# Reshaping a minibinder for a Natronococcus protein

Our target is a DUF7344 domain-containing protein from Natronococcus.

Target sequence: MDSHETVALLADTERQHVLAALFDTDDHVTVDALAAQLAARRTRAGAPARDRAELRLVHDHLPRLAAHGVIEYDRARGEVVLEDAALEPFLTDLPHSQPLPLEP

Starting minibinder: SLSPSMRRMIRKIDKIVPVLERYIEENKGSSDPKTKELIEEIEEALRDYRRFKERAKYSPPSREELEDFAIKMLILRFAIS

Folding the sequences together gives this model.
Amino acid sequence: MDSHETVALLADTERQHVLAALFDTDDHVTVDALAAQLAARRTRAGAPARDRAELRLVHDHLPRLAAHGVIEYDRARGEVVLEDAALEPFLTDLPHSQPLPLEP
Amino acid sequence: SLSPSMRRMIRKIDKIVPVLERYIEENKGSSDPKTKELIEEIEEALRDYRRFKERAKYSPPSREELEDFAIKMLILRFAIS
């Protein structure tokens, strides 16, 4: 993903909030929890705002973040985690080849 | 002085830092203007983050400031991918 695509992806305020929530925990975050958090940021929080936030998460934000490798999104469980590769500096980078399976 | 939540966030940001430092080292000889600009943005963010961590040893930072660093570092992390 080039730098322009990354800036556009992460310029969205709601996507930034999703990422901040993932930084705040060592576990997954549920879609329900994220929807509640997004709805609470609006002046009229409540069930309709939560339902609309959930639709944006499920149909726009989470698929987009997952497609770019930023998060892992388990649609069936409604669970979201920050992609491990985003945080792990120790991955061996073998630009010319990767001849063997990675073994720690 | 730091809350457990803030320590978790700093730990995660700290995992991104060496990836960004490696990018600078591997690309510092590039003549591409977009690469040079990205390196400059990374260097500024790393400098600002190091100052922030130094101050955080002596007074508790705001959560909002820490969240801003987390987002900035993620943007840079994926910009080099």

Every structure and binding effect here is computed rather than measured.

## 1. Positions 26 and 60

We begin by changing the binder's glutamate 26 to arginine in helix 1 and proline 60 to glutamate in a loop. Neither original residue steadily touches the target. Predicted affinity is essentially unchanged. The new side chains find no lasting partner either, and we keep the starting design.

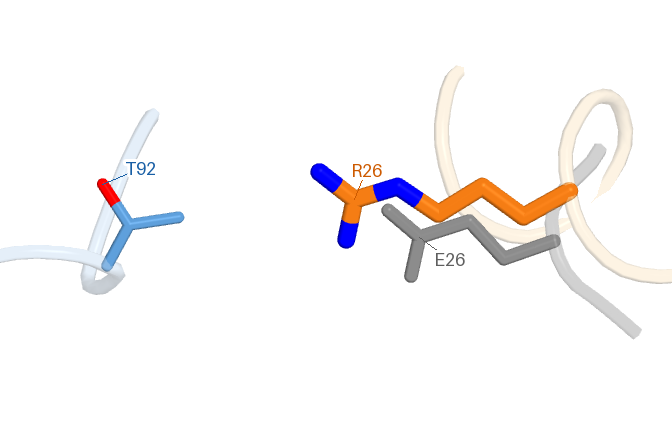
Glutamate 26 (gray) to arginine (orange), with the target's Thr92 (blue). Throughout, dashed lines are the polar contacts of just the one model drawn; a bond that most other predictions lack is treated as absent in the text.

## 2. Positions 15, 63 and 77

Now take lysine 15 to tryptophan, arginine 63 to lysine and arginine 77 to glutamine. In helix 1, Lys15 meets the target's Leu87 and Glu88; in helix 3, Arg63 pairs with its Asp24, while Arg77 contacts its Ala85 and Ala86.

This mutant is predicted to bind worse. It cannot be placed reliably on the target, and we cannot single out a culprit.

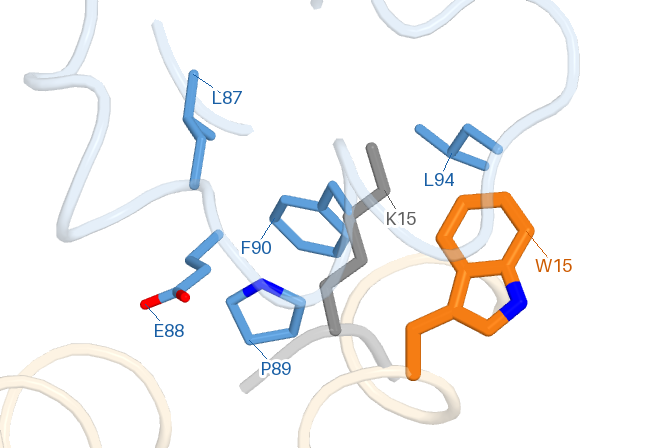
Lysine 15 to tryptophan, with the target's Leu87, Glu88 and Phe90.

## 3. Position 51

What about arginine 51 to glutamate, at a helix 2 site without stable target contacts? Predicted binding stays level. Glutamate makes none either, which probably explains why reversing the charge matters so little.

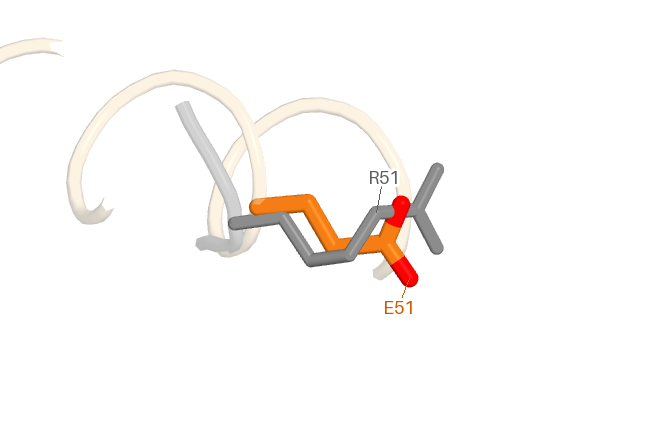
Arginine 51 to glutamate, with no target residue nearby.

## 4. Position 18

Next comes proline 18 to arginine, where proline rests against the target's Pro89. Predicted affinity rises, and we carry the replacement forward.

Arg18 has no steady partner, but the binder's Ile16 now touches target Phe23, and its Arg22 hydrogen-bonds to target Thr92. Proline disrupts helical hydrogen bonding, so removing it may let helix 1 settle better.

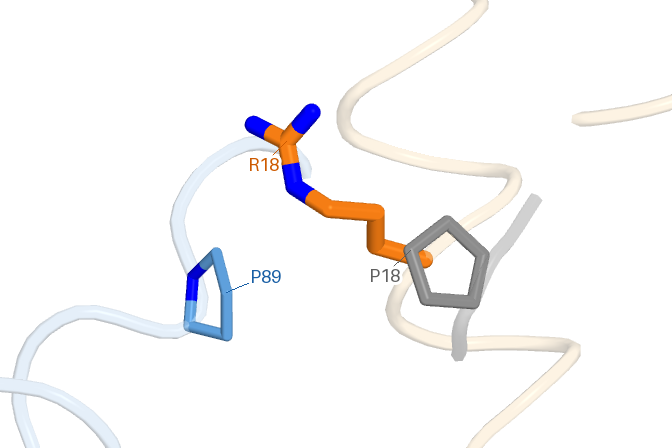
Proline 18 to arginine, beside the target's Pro89.

## 5. Position 75

Consider isoleucine 75 to methionine in helix 3, where isoleucine touches the target's Thr6 and Leu10. We see no appreciable change in predicted affinity, so isoleucine stays. Methionine keeps Leu10 and trades Thr6 for Val7, apparently an even exchange, though the binder's Arg22 loses its hydrogen bond.

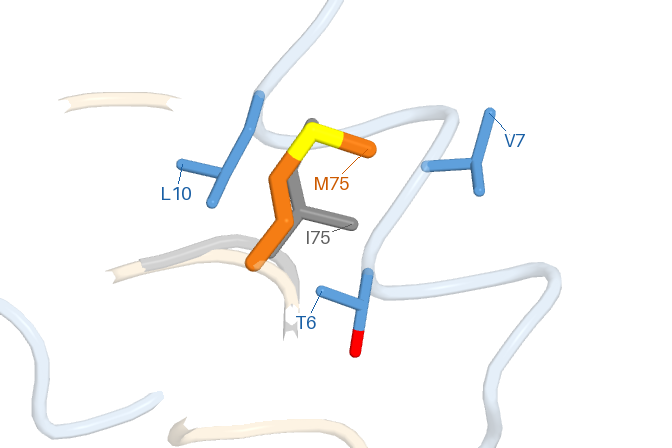
Isoleucine 75 to methionine, with the target's Thr6, Val7 and Leu10.

## 6. Position 26

Here is glutamate 26 to arginine alone, with glutamate still lacking a target partner. The replacement is expected to enhance affinity, and we keep it.

Arg26 makes no lasting contact, and the bond from binder Arg22 to target Thr92 disappears, so contacts do not explain the gain. Mutant 1 differed at positions 18 and 60, so context may matter.

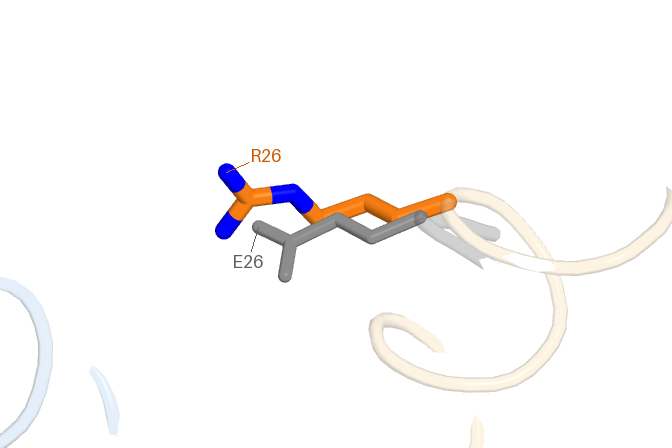
Glutamate 26 to arginine, with no target residue within range.

## 7. Positions 15, 71 and 78

This mutant combines lysine 15 to leucine, isoleucine 71 to valine and phenylalanine 78 to tyrosine. Lys15 contacts the target's Leu87 and Glu88, Ile71 its Gln16 and Leu19, and Phe78 its Met1, Thr6, Gly69, Val70 and Ala86.

Predicted affinity rises sharply, making this the best design so far. The binder shifts: Leu15 meets target Phe90, and Val71 meets target Gln16 and Ala20. Tyr78 lies against target Leu10 and Val70 and hydrogen-bonds to the backbone of Val70 and Glu83. The binder's Arg8 and Lys12 gain salt bridges to target Asp26, while its Ser5 and Arg8 release target Asp24.

Hydrophobic packing and the new hydroxyl plausibly both help, but this mutant cannot separate them.

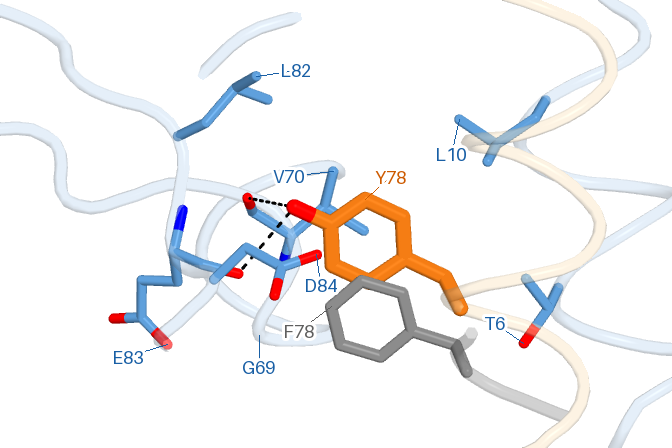
Phenylalanine 78 to tyrosine, with the target's Leu10, Val70 and Glu83.

## 8. Positions 11 and 63

We turn to arginine 11 to glutamine and arginine 63 to alanine. Arg11 touches the target's Phe90, and Arg63 forms a salt bridge with its Asp24.

The mutant is predicted to bind more tightly, and both replacements stay. Gln11 retains Phe90, while Ala63 has no steady contact. That salt bridge seems dispensable, though the contacts leave the gain unexplained.

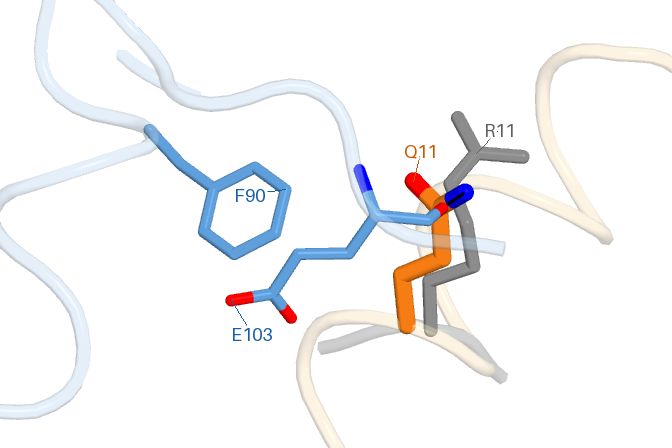
Arginine 11 to glutamine, with the target's Phe90 and Glu103.

## 9. Positions 74 and 75

In helix 3 we have leucine 74 to phenylalanine and isoleucine 75 to threonine. Leu74 sits among the target's Leu19, Phe23 and Leu82, and Ile75 against its Leu10 and Gln16.

Together they are predicted to impair binding severely, and no dependable arrangement emerges. The ring may crowd its site, or threonine may supply too little hydrophobic surface.

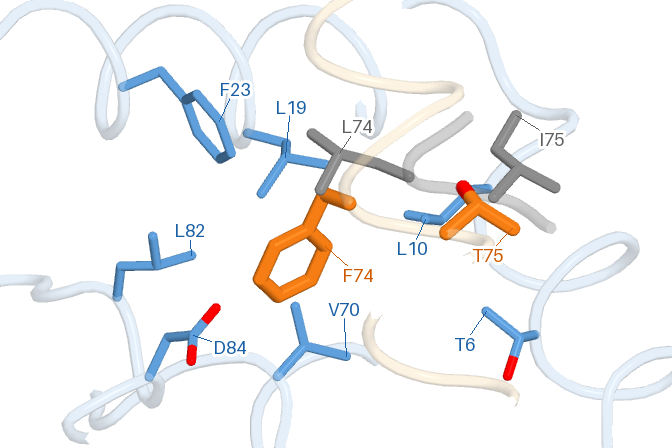
Leucine 74 to phenylalanine and isoleucine 75 to threonine, with the target's Leu10, Leu19 and Phe23.

## 10. Position 15

Suppose we return leucine 15 to lysine, where leucine touches the target's Phe90. Predicted affinity falls steeply.

Lysine finds no stable partner and the binder shifts, its Arg8 and Gln11 leaving Phe90 and its Lys12 leaving target Leu87. This isolates one replacement from mutant 7 and suggests that leucine anchors helix 1 against the aromatic ring.

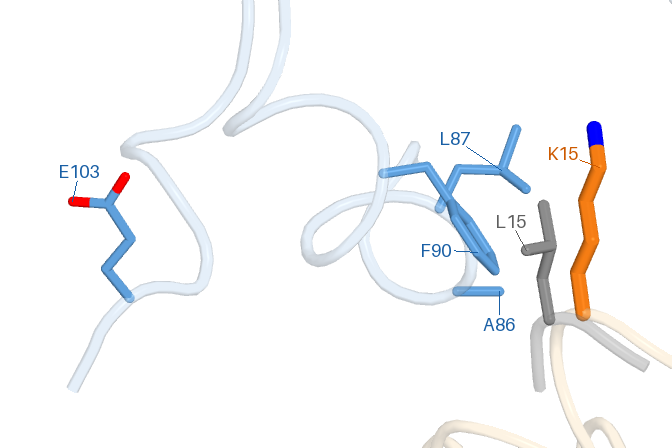
Leucine 15 to lysine, with the target's Leu87 and Phe90.

## 11. Positions 8, 71 and 79

Now come arginine 8 to threonine, valine 71 to leucine and alanine 79 to leucine. Arg8 engages the target's Asp26 and Phe90, Val71 its Gln16 and Ala20, and Ala79 its Ser3.

This mutant is predicted to bind far more weakly, and its placement is uncertain. A lost salt bridge or crowding by either leucine could be responsible.

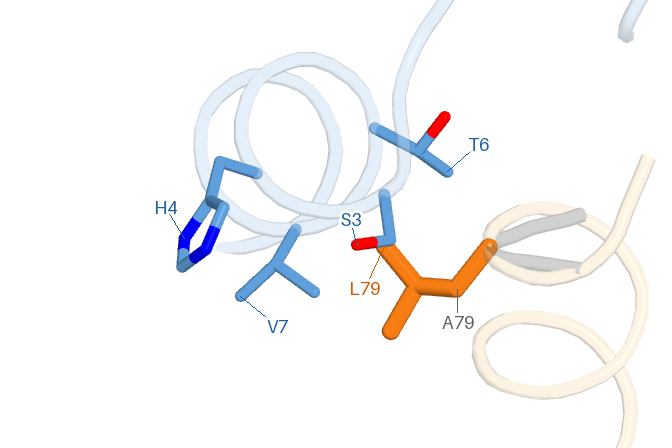
Alanine 79 to leucine, overlaid on the earlier design's pose, with the target's Ser3, His4, Thr6 and Val7.

## 12. Position 8

How about arginine 8 to lysine, beside the target's Asp26 and Phe90? It is expected to reduce affinity greatly.

Lysine keeps both partners, yet the binder's Gln11, Lys12 and Leu74 lose target Phe90, Leu87 and Leu82, respectively. Charge alone seems insufficient; arginine's longer reach and flat tip may support the surrounding packing.

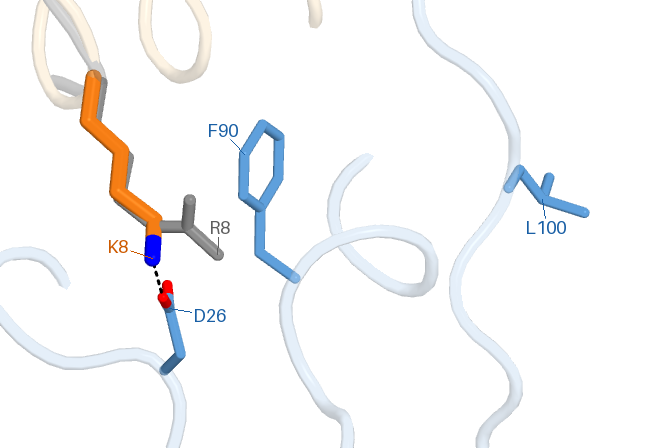
Arginine 8 to lysine, with the target's Asp26 and Phe90.

## 13. Position 34

Over in helix 2, we change lysine 34 to tyrosine, where lysine touches the target's His4. The mutant is predicted to bind much worse.

Tyrosine still reaches His4, but binder Glu67 loses its salt bridge to target Arg41, and binder Ala79 leaves target Ser3. Perhaps the rigid ring disturbs how helix 3 sits.

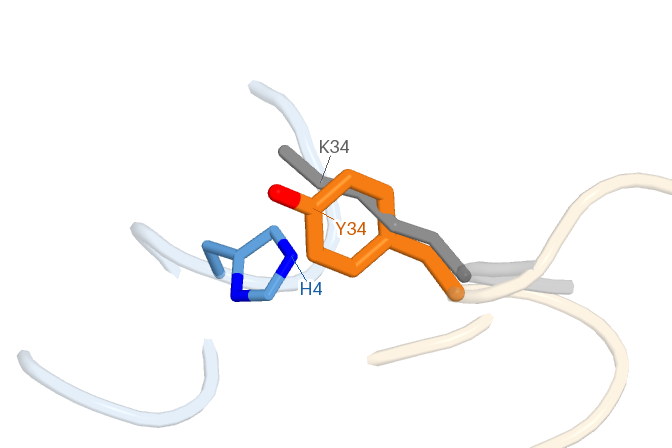
Lysine 34 to tyrosine, beside the target's His4.

## 14. Position 78

Next is tyrosine 78 to phenylalanine. Tyrosine touches the target's Leu10 and Val70 and bonds to its backbone at Val70 and Glu83. Predicted affinity falls.

The ring keeps its neighbors, but the hydrogen bonds vanish and some packing changes elsewhere. Since only the hydroxyl is removed, those bonds probably contribute.

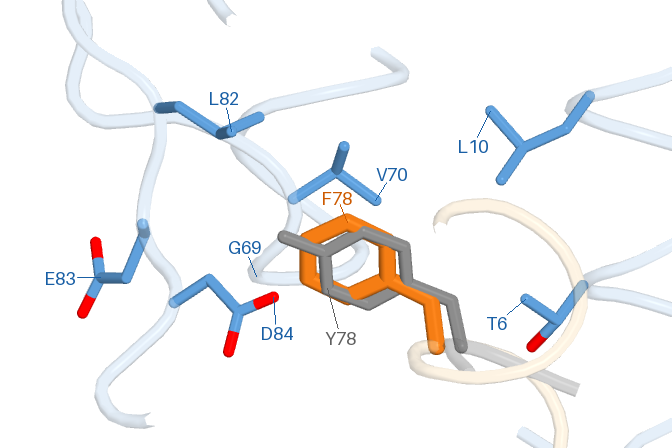
Tyrosine 78 to phenylalanine, with the target's Leu10, Val70 and Glu83.

## 15. Position 38

Take leucine 38 to phenylalanine in helix 2, where leucine only grazes the target's Ser3. Predicted binding is about the same, so leucine remains. Although binder Tyr78 picks up target Leu82, the new ring likewise just brushes Ser3, suggesting a peripheral site.

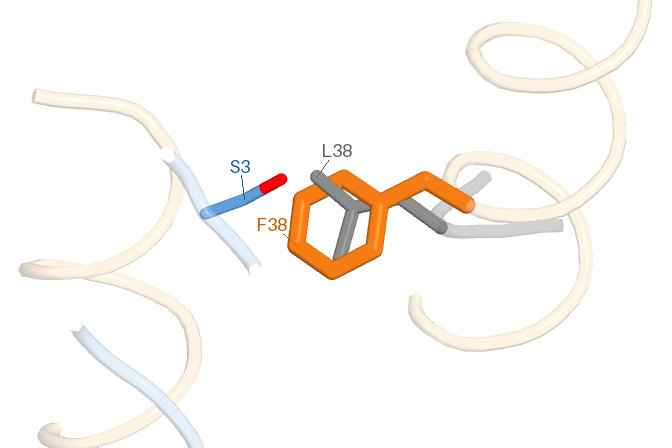
Leucine 38 to phenylalanine, near the target's Ser3.

## 16. Positions 11 and 78

Here we pair glutamine 11 to arginine with tyrosine 78 to phenylalanine. Gln11 touches target Phe90, and Tyr78 bonds to the target's backbone. The combination is predicted to impair binding.

Arg11 has no steady contact, and Phe78 meets target Val70 and Leu82 without hydrogen bonds. Given mutant 14, the missing hydroxyl may be explanation enough.

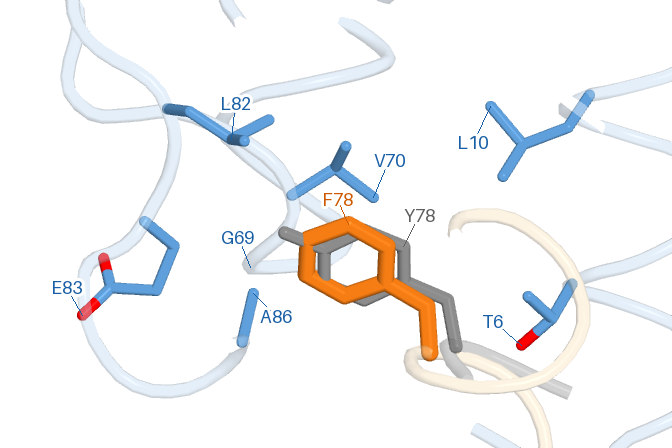
Tyrosine 78 to phenylalanine, with the target's Val70, Leu82 and Glu83.

## 17. Position 36

Consider lysine 36 to arginine, at a helix 2 position with no lasting target partner. Predicted affinity holds steady, and we retain lysine. Arginine preserves the charge and also stays unengaged, so the target probably sees little difference.

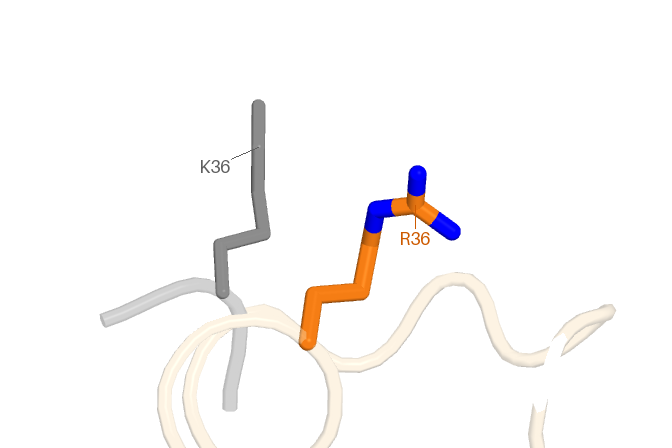
Lysine 36 to arginine, with no target residue close by.

## 18. Positions 12 and 15

Now we change lysine 12 to arginine and leucine 15 to phenylalanine. Lys12 hydrogen-bonds to the target's backbone at Phe23 and Thr25, pairs with its Asp26, and lies against its Phe23, Leu87 and Phe90. Leu15 shares Phe90.

Predicted affinity falls heavily, leaving no trustworthy bound model. Either larger side chain might overfill this site.

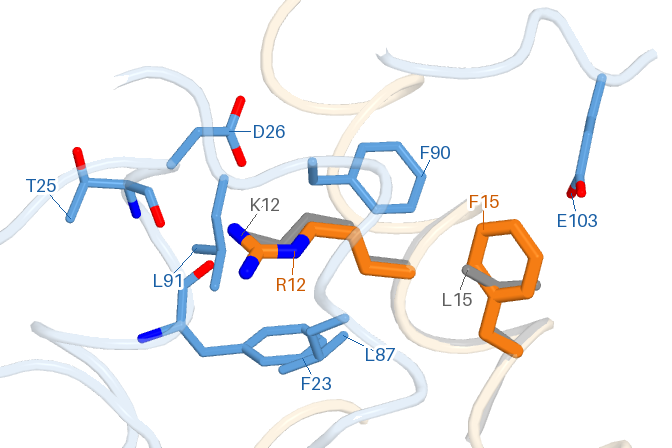
Lysine 12 to arginine and leucine 15 to phenylalanine, with the target's Phe23, Asp26 and Phe90.

## What this target wants

The best design overall is mutant 8, predicted to bind far better than the start. Its replacements give it Gln11, Leu15, Arg18, Arg26, Ala63, Val71 and Tyr78.

Final sequence: SLSPSMRRMIQKIDLIVRVLERYIERNKGSSDPKTKELIEEIEEALRDYRRFKERAKYSPPSAEELEDFAVKMLILRYAIS

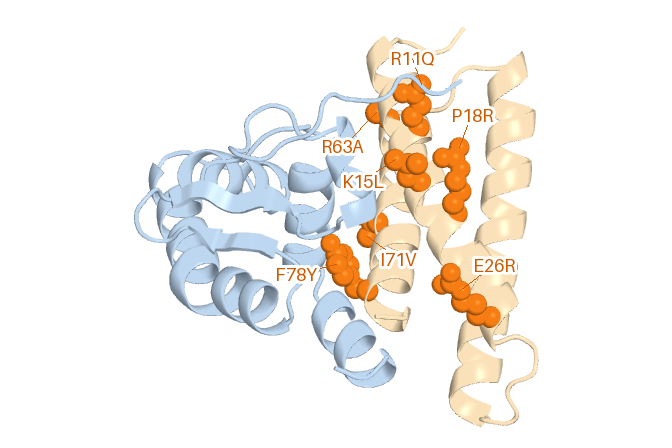
The final complex, with the target pale blue, the binder pale orange and the changed side chains as orange spheres.

On binder helix 1, the predictions favor Arg8 and Lys12 beside target Asp26, and an aliphatic Leu15 against target Phe90. They also favor arginine at 18 and 26, without steady contacts there. On helix 3, they favor aliphatic side chains at 71, 74 and 75, facing the target surface around Leu10, Ala20 and Phe23, and tyrosine at 78 to reach the target's backbone.

They disfavor lysine at binder positions 8 and 15, tyrosine at 34 and phenylalanine at 78. Extra bulk at 12, 15, 71, 74 or 79 also looks risky, although that evidence comes only from combined replacements.